# Mutating a minibinder against a universal stress protein

The target is a universal stress protein from Flavobacteriaceae.

Target sequence: METKKVLIPTDFSVKSLELVRKTIEGSEKGALEIVLLHGVYLSNSITDLLFFSKTRMIKELQTDEFTEAINVLRNKYPIKLDSLHVDLITSKNKAYFMNYVEAARIDEIVVPQKDFLDFKKVKGFNTLPLFGACGIPCTYLDFEGQMEGTEMGKAQFANVFLTGIK

Starting binder sequence: GRQQEIERLRAIMIELFSQMQVVDLMMQIAAKMVARAAREGDRERYAQDVALYMAIAAIFETLATEFKQARGRRRELEAQ

Modelled complex:
Amino acid sequence: METKKVLIPTDFSVKSLELVRKTIEGSEKGALEIVLLHGVYLSNSITDLLFFSKTRMIKELQTDEFTEAINVLRNKYPIKLDSLHVDLITSKNKAYFMNYVEAARIDEIVVPQKDFLDFKKVKGFNTLPLFGACGIPCTYLDFEGQMEGTEMGKAQFANVFLTGIK
Amino acid sequence: GRQQEIERLRAIMIELFSQMQVVDLMMQIAAKMVARAAREGDRERYAQDVALYMAIAAIFETLATEFKQARGRRRELEAQ
């Protein structure tokens, strides 16, 4: 079974994990390895930079609801979802991002509609401008047409996601 | 095994990228400190800030060398 590695942006909302579900269900062949990517601003203090820890920051950004939703996804797609983990990038530099995607062996990038994610709530930067310049195939997902019948807010969306995945 | 070593090298490269990005920002901050000390005519501060910049730059060069070595070894294994 051929495995494909897909980079998917996240703002650590449960809503953002719909990108994962839709990518899994839209894939016809093989298992997926998924990297959930968030962009963080680094401090302008050398002391703070000396003590920067990517692992610690990921743990601080993950809510209990987000963590549980990830576990639900893993349980729902045990064969199709080969791996699912969160990673951070710390710069808007395009050359850095190109080197990152090569090192991580990213095969595909998922791009949501412009306002699907809210990076400001989690003190992050908008990663989407980086995706188009790196030469990796992009898959564009648009939820507005598919979610028109639900008319749900973010809290209602997250609640339905958690209860409805079963 | 060979495939396990390739994946280990990829993880090392990703970690080195993260460290290099942080150290690069430290260099930029130190460079601004050097410029400020020069503008203010603070000779002692200038010498201290140049020494700090050079120490950070040496760390960056070490990380860049380790990255190139990991990338090279990974590519050798992938070519087998």

All structures and changes in binding described here are predictions, not measurements.

## Glu7 to Tyr and Leu52 to Ile

Problem: What happens when the binder's Glu7, in helix 1, becomes Tyr and its Leu52, in helix 2, becomes Ile?

Solution: Predicted binding is greatly reduced, and the starting design remains the parent sequence. Glu7 forms a salt bridge with the target's Arg105, while Leu52 grazes the target's Ile46. The mutant cannot be placed reliably on the target, so its contacts are unknown and neither mutation can be singled out.

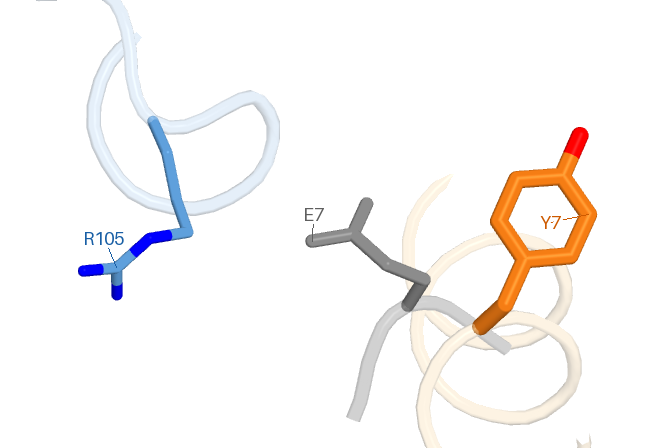
Glu7 to Tyr near the target's Arg105, with the old side chain gray, the new one orange and target residues blue. Dashes in these pictures mark polar contacts in a single prediction; the text follows the consensus of the predictions, so the two can differ.

## Ile14 to Leu and Arg74 to Gln

Problem: How does the binder fare with Ile14 to Leu in helix 1 and Arg74 to Gln in helix 2?

Solution: The pair is predicted to destabilize the complex and is dropped. Leu14 rests on the target's Tyr100, Ala103 and Ala104, as Ile14 does, but neutral Gln74 loses the salt bridge to the target's Glu102. That loss is a plausible cause, although the altered shape at position 14 may also matter.

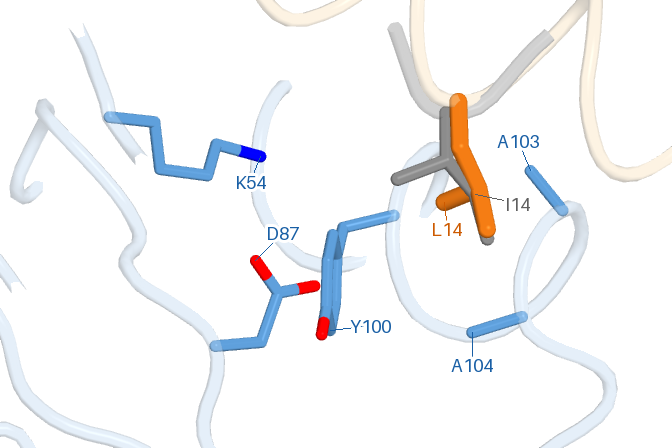
Ile14 to Leu, with the target's Lys54, Asp87, Tyr100, Ala103 and Ala104.

## Gln3 to Arg and Leu25 to Ala

Problem: What follows from combining Gln3 to Arg with Leu25 to Ala, both in binder helix 1?

Solution: Predicted binding is improved, and this mutant becomes the parent sequence. Gln3 has no lasting target contact, whereas Arg3 pairs with the target's Glu2. Leu25 packs against the target's Leu42 and Leu49, which Ala25 only brushes, and the binder's Ile29 gains contact with the target's Ser45. The new charge pair may help, or the smaller side chain may let the helix settle better; their effects cannot be separated here.

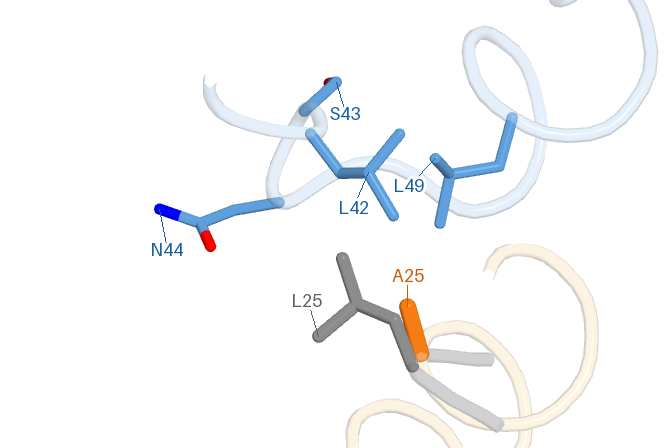
Leu25 to Ala, with the target's Leu42, Ser43, Asn44 and Leu49.

## Ile14 to Phe

Problem: What does Ile14 to Phe do to the binder?

Solution: This mutation is predicted to destabilize the complex severely and is discarded. In the parent sequence, Ile14 lies against the target's helical Ala103 and Ala104. With Phe, no dependable binding arrangement emerges. The site probably demands a particular shape, which a rigid aromatic ring cannot match.

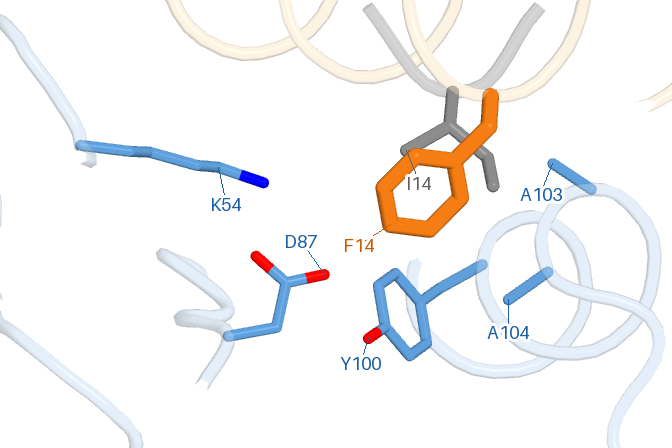
Ile14 to Phe, with the target's Lys54, Asp87, Tyr100, Ala103 and Ala104.

## Gln69 to Glu

Problem: Does Gln69 to Glu, in binder helix 2, matter?

Solution: Predicted binding is essentially unchanged, so Gln69 stays. Neither side chain keeps a contact with the target, and the added charge presumably faces solvent.

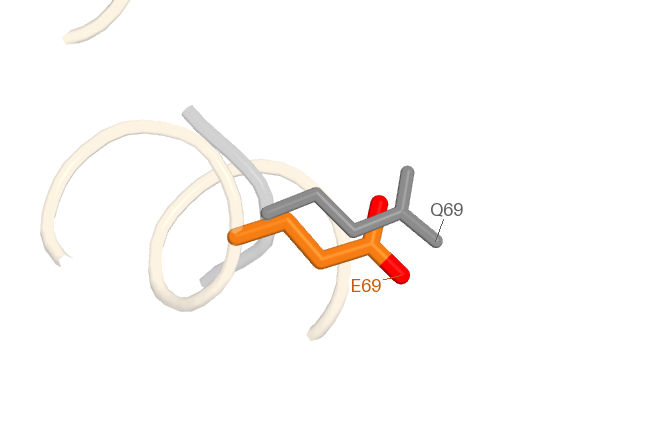
Gln69 to Glu, with no target residue near enough to draw.

## Met13 to Glu

Problem: What is the effect of Met13 to Glu in binder helix 1?

Solution: Glu13 is predicted to stabilize the complex and joins the parent sequence. Like Met13, it leans on the target's Ala103, and it forms no salt bridge across the interface. Farther along the helix, the binder's Asp24 gains a hydrogen bond to the target's Tyr96. The helix may sit a little differently, but the contacts at position 13 do not explain the gain.

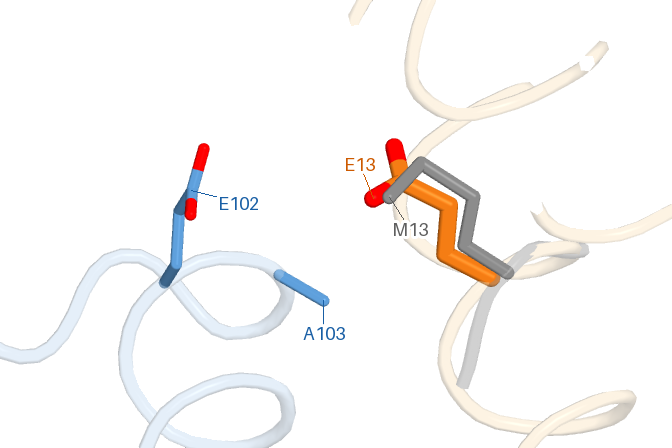
Met13 to Glu, with the target's Glu102 and Ala103.

## Val22 to Phe and Ala25 to Phe

Problem: How does binder helix 1 respond to Val22 to Phe together with Ala25 to Phe?

Solution: Predicted binding is sharply reduced, and both mutations are rejected. Val22 nestles against the target's Leu42, Leu49 and Phe52, with Ala25 at the edge of the same patch. The mutant has no trustworthy placement. Although the patch is hydrophobic, rings on neighboring helical turns probably crowd it; either or both could be responsible.

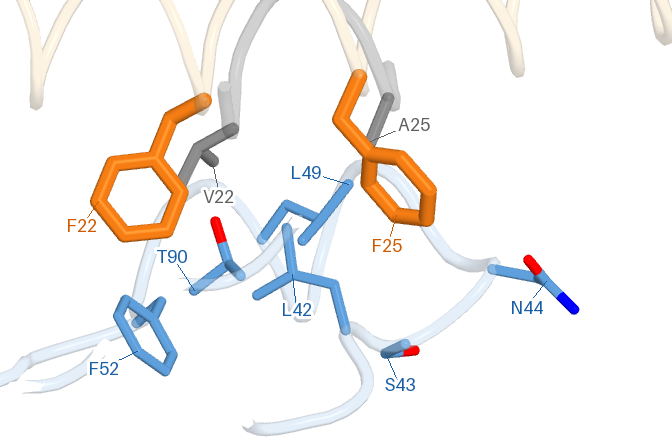
Val22 to Phe and Ala25 to Phe, with the target's Leu42, Ser43, Asn44, Leu49, Phe52 and Thr90.

## Gln28 to Arg

Problem: What comes of Gln28 to Arg in binder helix 1?

Solution: The mutation leaves predicted binding about the same and is not kept. Neither residue engages the target steadily. The hydrogen bond from the binder's Asp24 to the target's Tyr96 disappears, suggesting that this bond alone contributes little.

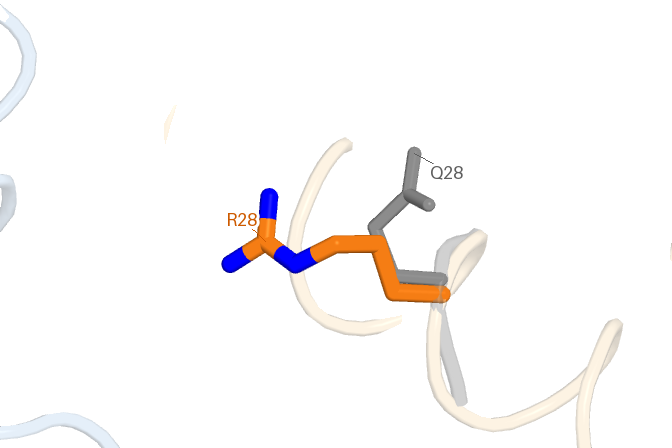
Gln28 to Arg, with no target residue in drawing range.

## Ala25 to Ile

Problem: How does Ala25 to Ile, on its own, affect the binder?

Solution: Predicted binding is reduced, so Ala25 is retained. Ile25 packs against the target's Leu42 and Leu49, which Ala barely reaches, but more contact need not mean a better fit. Taken with the mutants that remove Leu or introduce Phe here, this suggests that the position suits a small side chain. Ile, branched near its backbone, also favors helices less than Ala does.

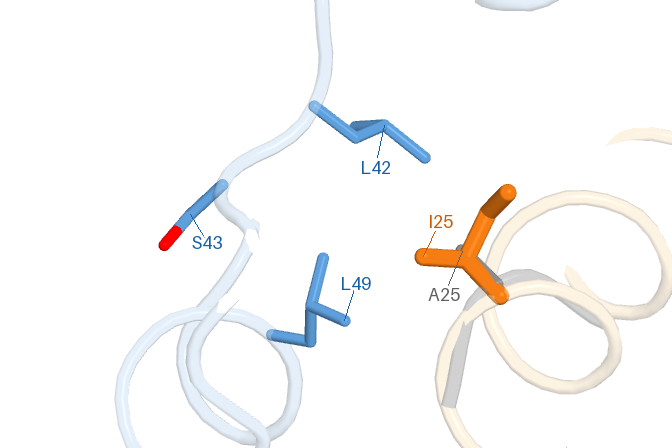
Ala25 to Ile, with the target's Leu42, Ser43 and Leu49.

## Phe17 to Asn

Problem: What happens with Phe17 to Asn, in the middle of binder helix 1?

Solution: Predicted binding is greatly improved, and Asn17 enters the parent sequence. Phe17 simply rests against the target's Tyr96 and Asn99. Asn17 keeps that packing and adds hydrogen bonds to the backbone of Tyr96 and to Asn99. The binder's Met20 and Asp24 also come to pack against Tyr96. A compact amide probably satisfies polar groups that a phenyl ring can only cover, while letting the helices approach more closely.

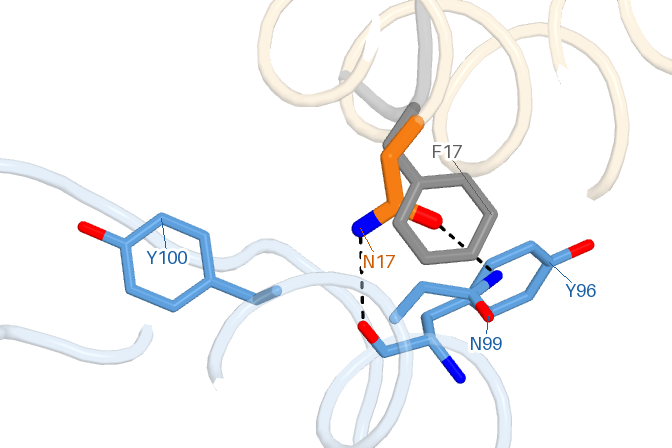
Phe17 to Asn, with the target's Tyr96, Asn99 and Tyr100.

## Met33 to Leu and Glu61 to Arg

Problem: What results from Met33 to Leu in binder helix 1 plus Glu61 to Arg in helix 2?

Solution: There is no appreciable change in predicted binding, and the parent sequence stands. Leu33 loses the faint contact Met33 has with the target's Ile46, and position 61 has no steady target partner with either charge. Both positions appear peripheral.

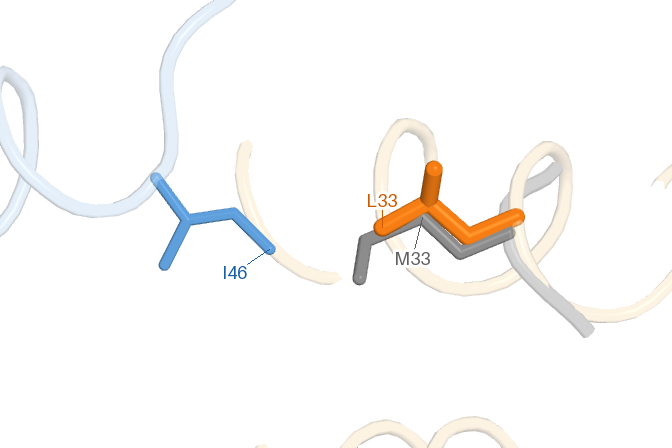
Met33 to Leu, with the target's Ile46.

## Met26 to Gln

Problem: What does the binder's Met26 to Gln mutation do in helix 1?

Solution: Predicted binding is roughly unchanged, and Met26 stays. Met covers the target's Ile46, Leu49 and Leu50. Gln gives up Leu50 but keeps the others and hydrogen bonds to the backbone of Ile46, which the binder's Ile56 now also packs against. These gains may offset the lost hydrophobic contact.

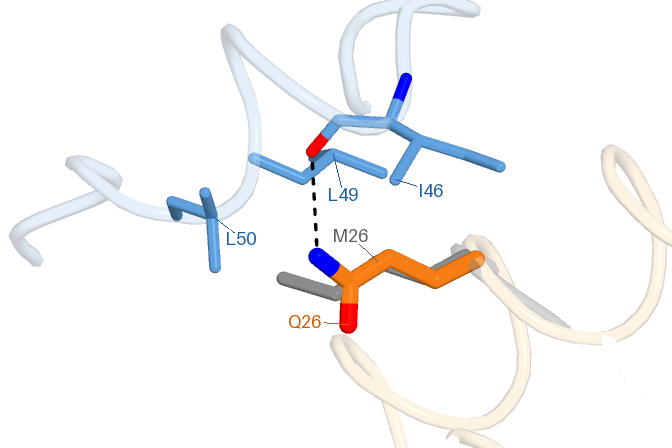
Met26 to Gln, with the target's Ile46, Leu49 and Leu50.

## Glu7 to Trp

Problem: How does the binder fare with Glu7 to Trp?

Solution: Predicted binding holds about level, and the mutation is not adopted. Trp7 loses the salt bridge to the target's Arg105 and finds no other partner. Neither losing that bridge nor adding a ring seems costly here. This casts suspicion on Leu52 to Ile in the earlier Tyr7 mutant, though that mutation is never tested alone and the parent sequence has since changed.

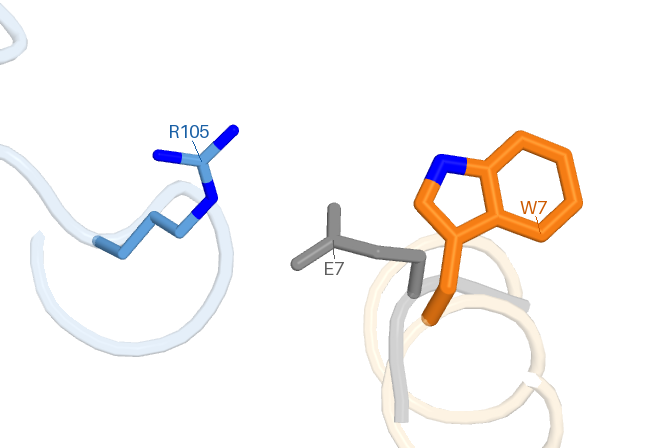
Glu7 to Trp, with the target's Arg105.

## Glu7 to Asp

Problem: What about Glu7 to Asp at the same binder position?

Solution: The complex is predicted to be about as stable as before, so Glu7 remains. Asp keeps the charge but is shorter, and it no longer holds the target's Arg105. As with Trp, the salt bridge appears dispensable.

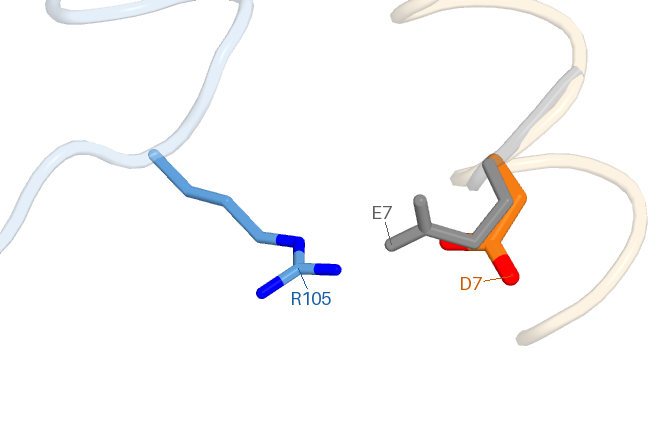
Glu7 to Asp, with the target's Arg105.

## Ser18 to Ala

Problem: Does Ser18 to Ala, in binder helix 1, make a difference?

Solution: Predicted binding is effectively unchanged, and Ser18 is kept. Both small side chains just skim the target's Lys54, so the hydroxyl seems to add little.

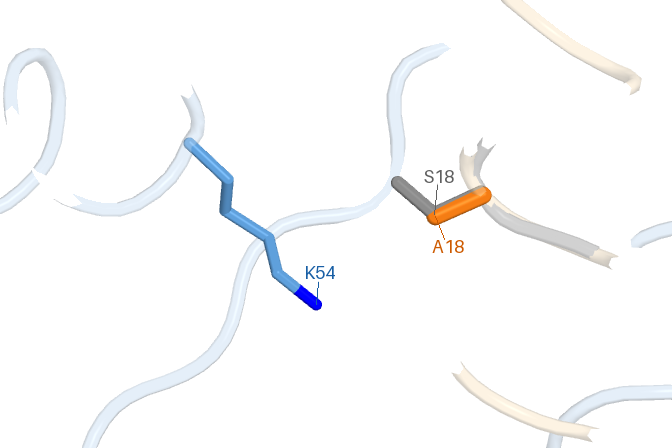
Ser18 to Ala, with the target's Lys54.

## What the target asks of a binder

The best design carries Gln3 to Arg, Met13 to Glu, Phe17 to Asn and Leu25 to Ala. Its predicted binding is greatly improved over the start, and its interface is modelled with confidence.

Final binder sequence: GRRQEIERLRAIEIELNSQMQVVDAMMQIAAKMVARAAREGDRERYAQDVALYMAIAAIFETLATEFKQARGRRRELEAQ

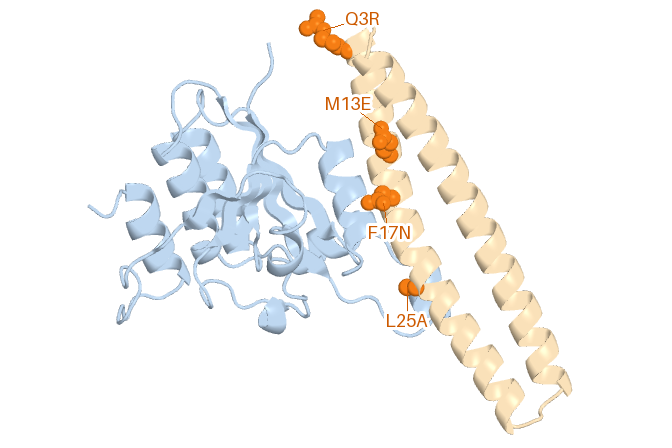
The final complex, with the target pale blue, the binder pale orange and side chains that differ from the start as orange spheres.

Binder helix 1 carries most of the interface. Against the target helix running from Tyr96 to Ala104, the predictions favor a small hydrogen-bonding amide at binder position 17, Ile at 14 and Glu over Met at 13. The binder's Met20, Gln21 and Asp24 surround the target's Tyr96, with Gln21 also hydrogen bonding to the target's Thr90 and Ser91. The binder's Arg10 bonds to the target backbone at Glu102 and Ala103. From helix 2, Arg74 and Arg75 pair with the target's Glu102, and Phe67 and Arg71 meet its Asn99, though none of these arginines, nor Phe67, is tested alone.

On the target's hydrophobic patch of Leu42, Ile46, Leu49, Leu50 and Phe52, the predictions favor modest bulk: Val at binder position 22, Ala at 25, and Met or Gln at 26. They disfavor Phe at 14 or 17, Ile at 25, and Phe at 22 and 25 together. Overall, they reward close fit and well-placed hydrogen bonds more than added hydrophobic surface.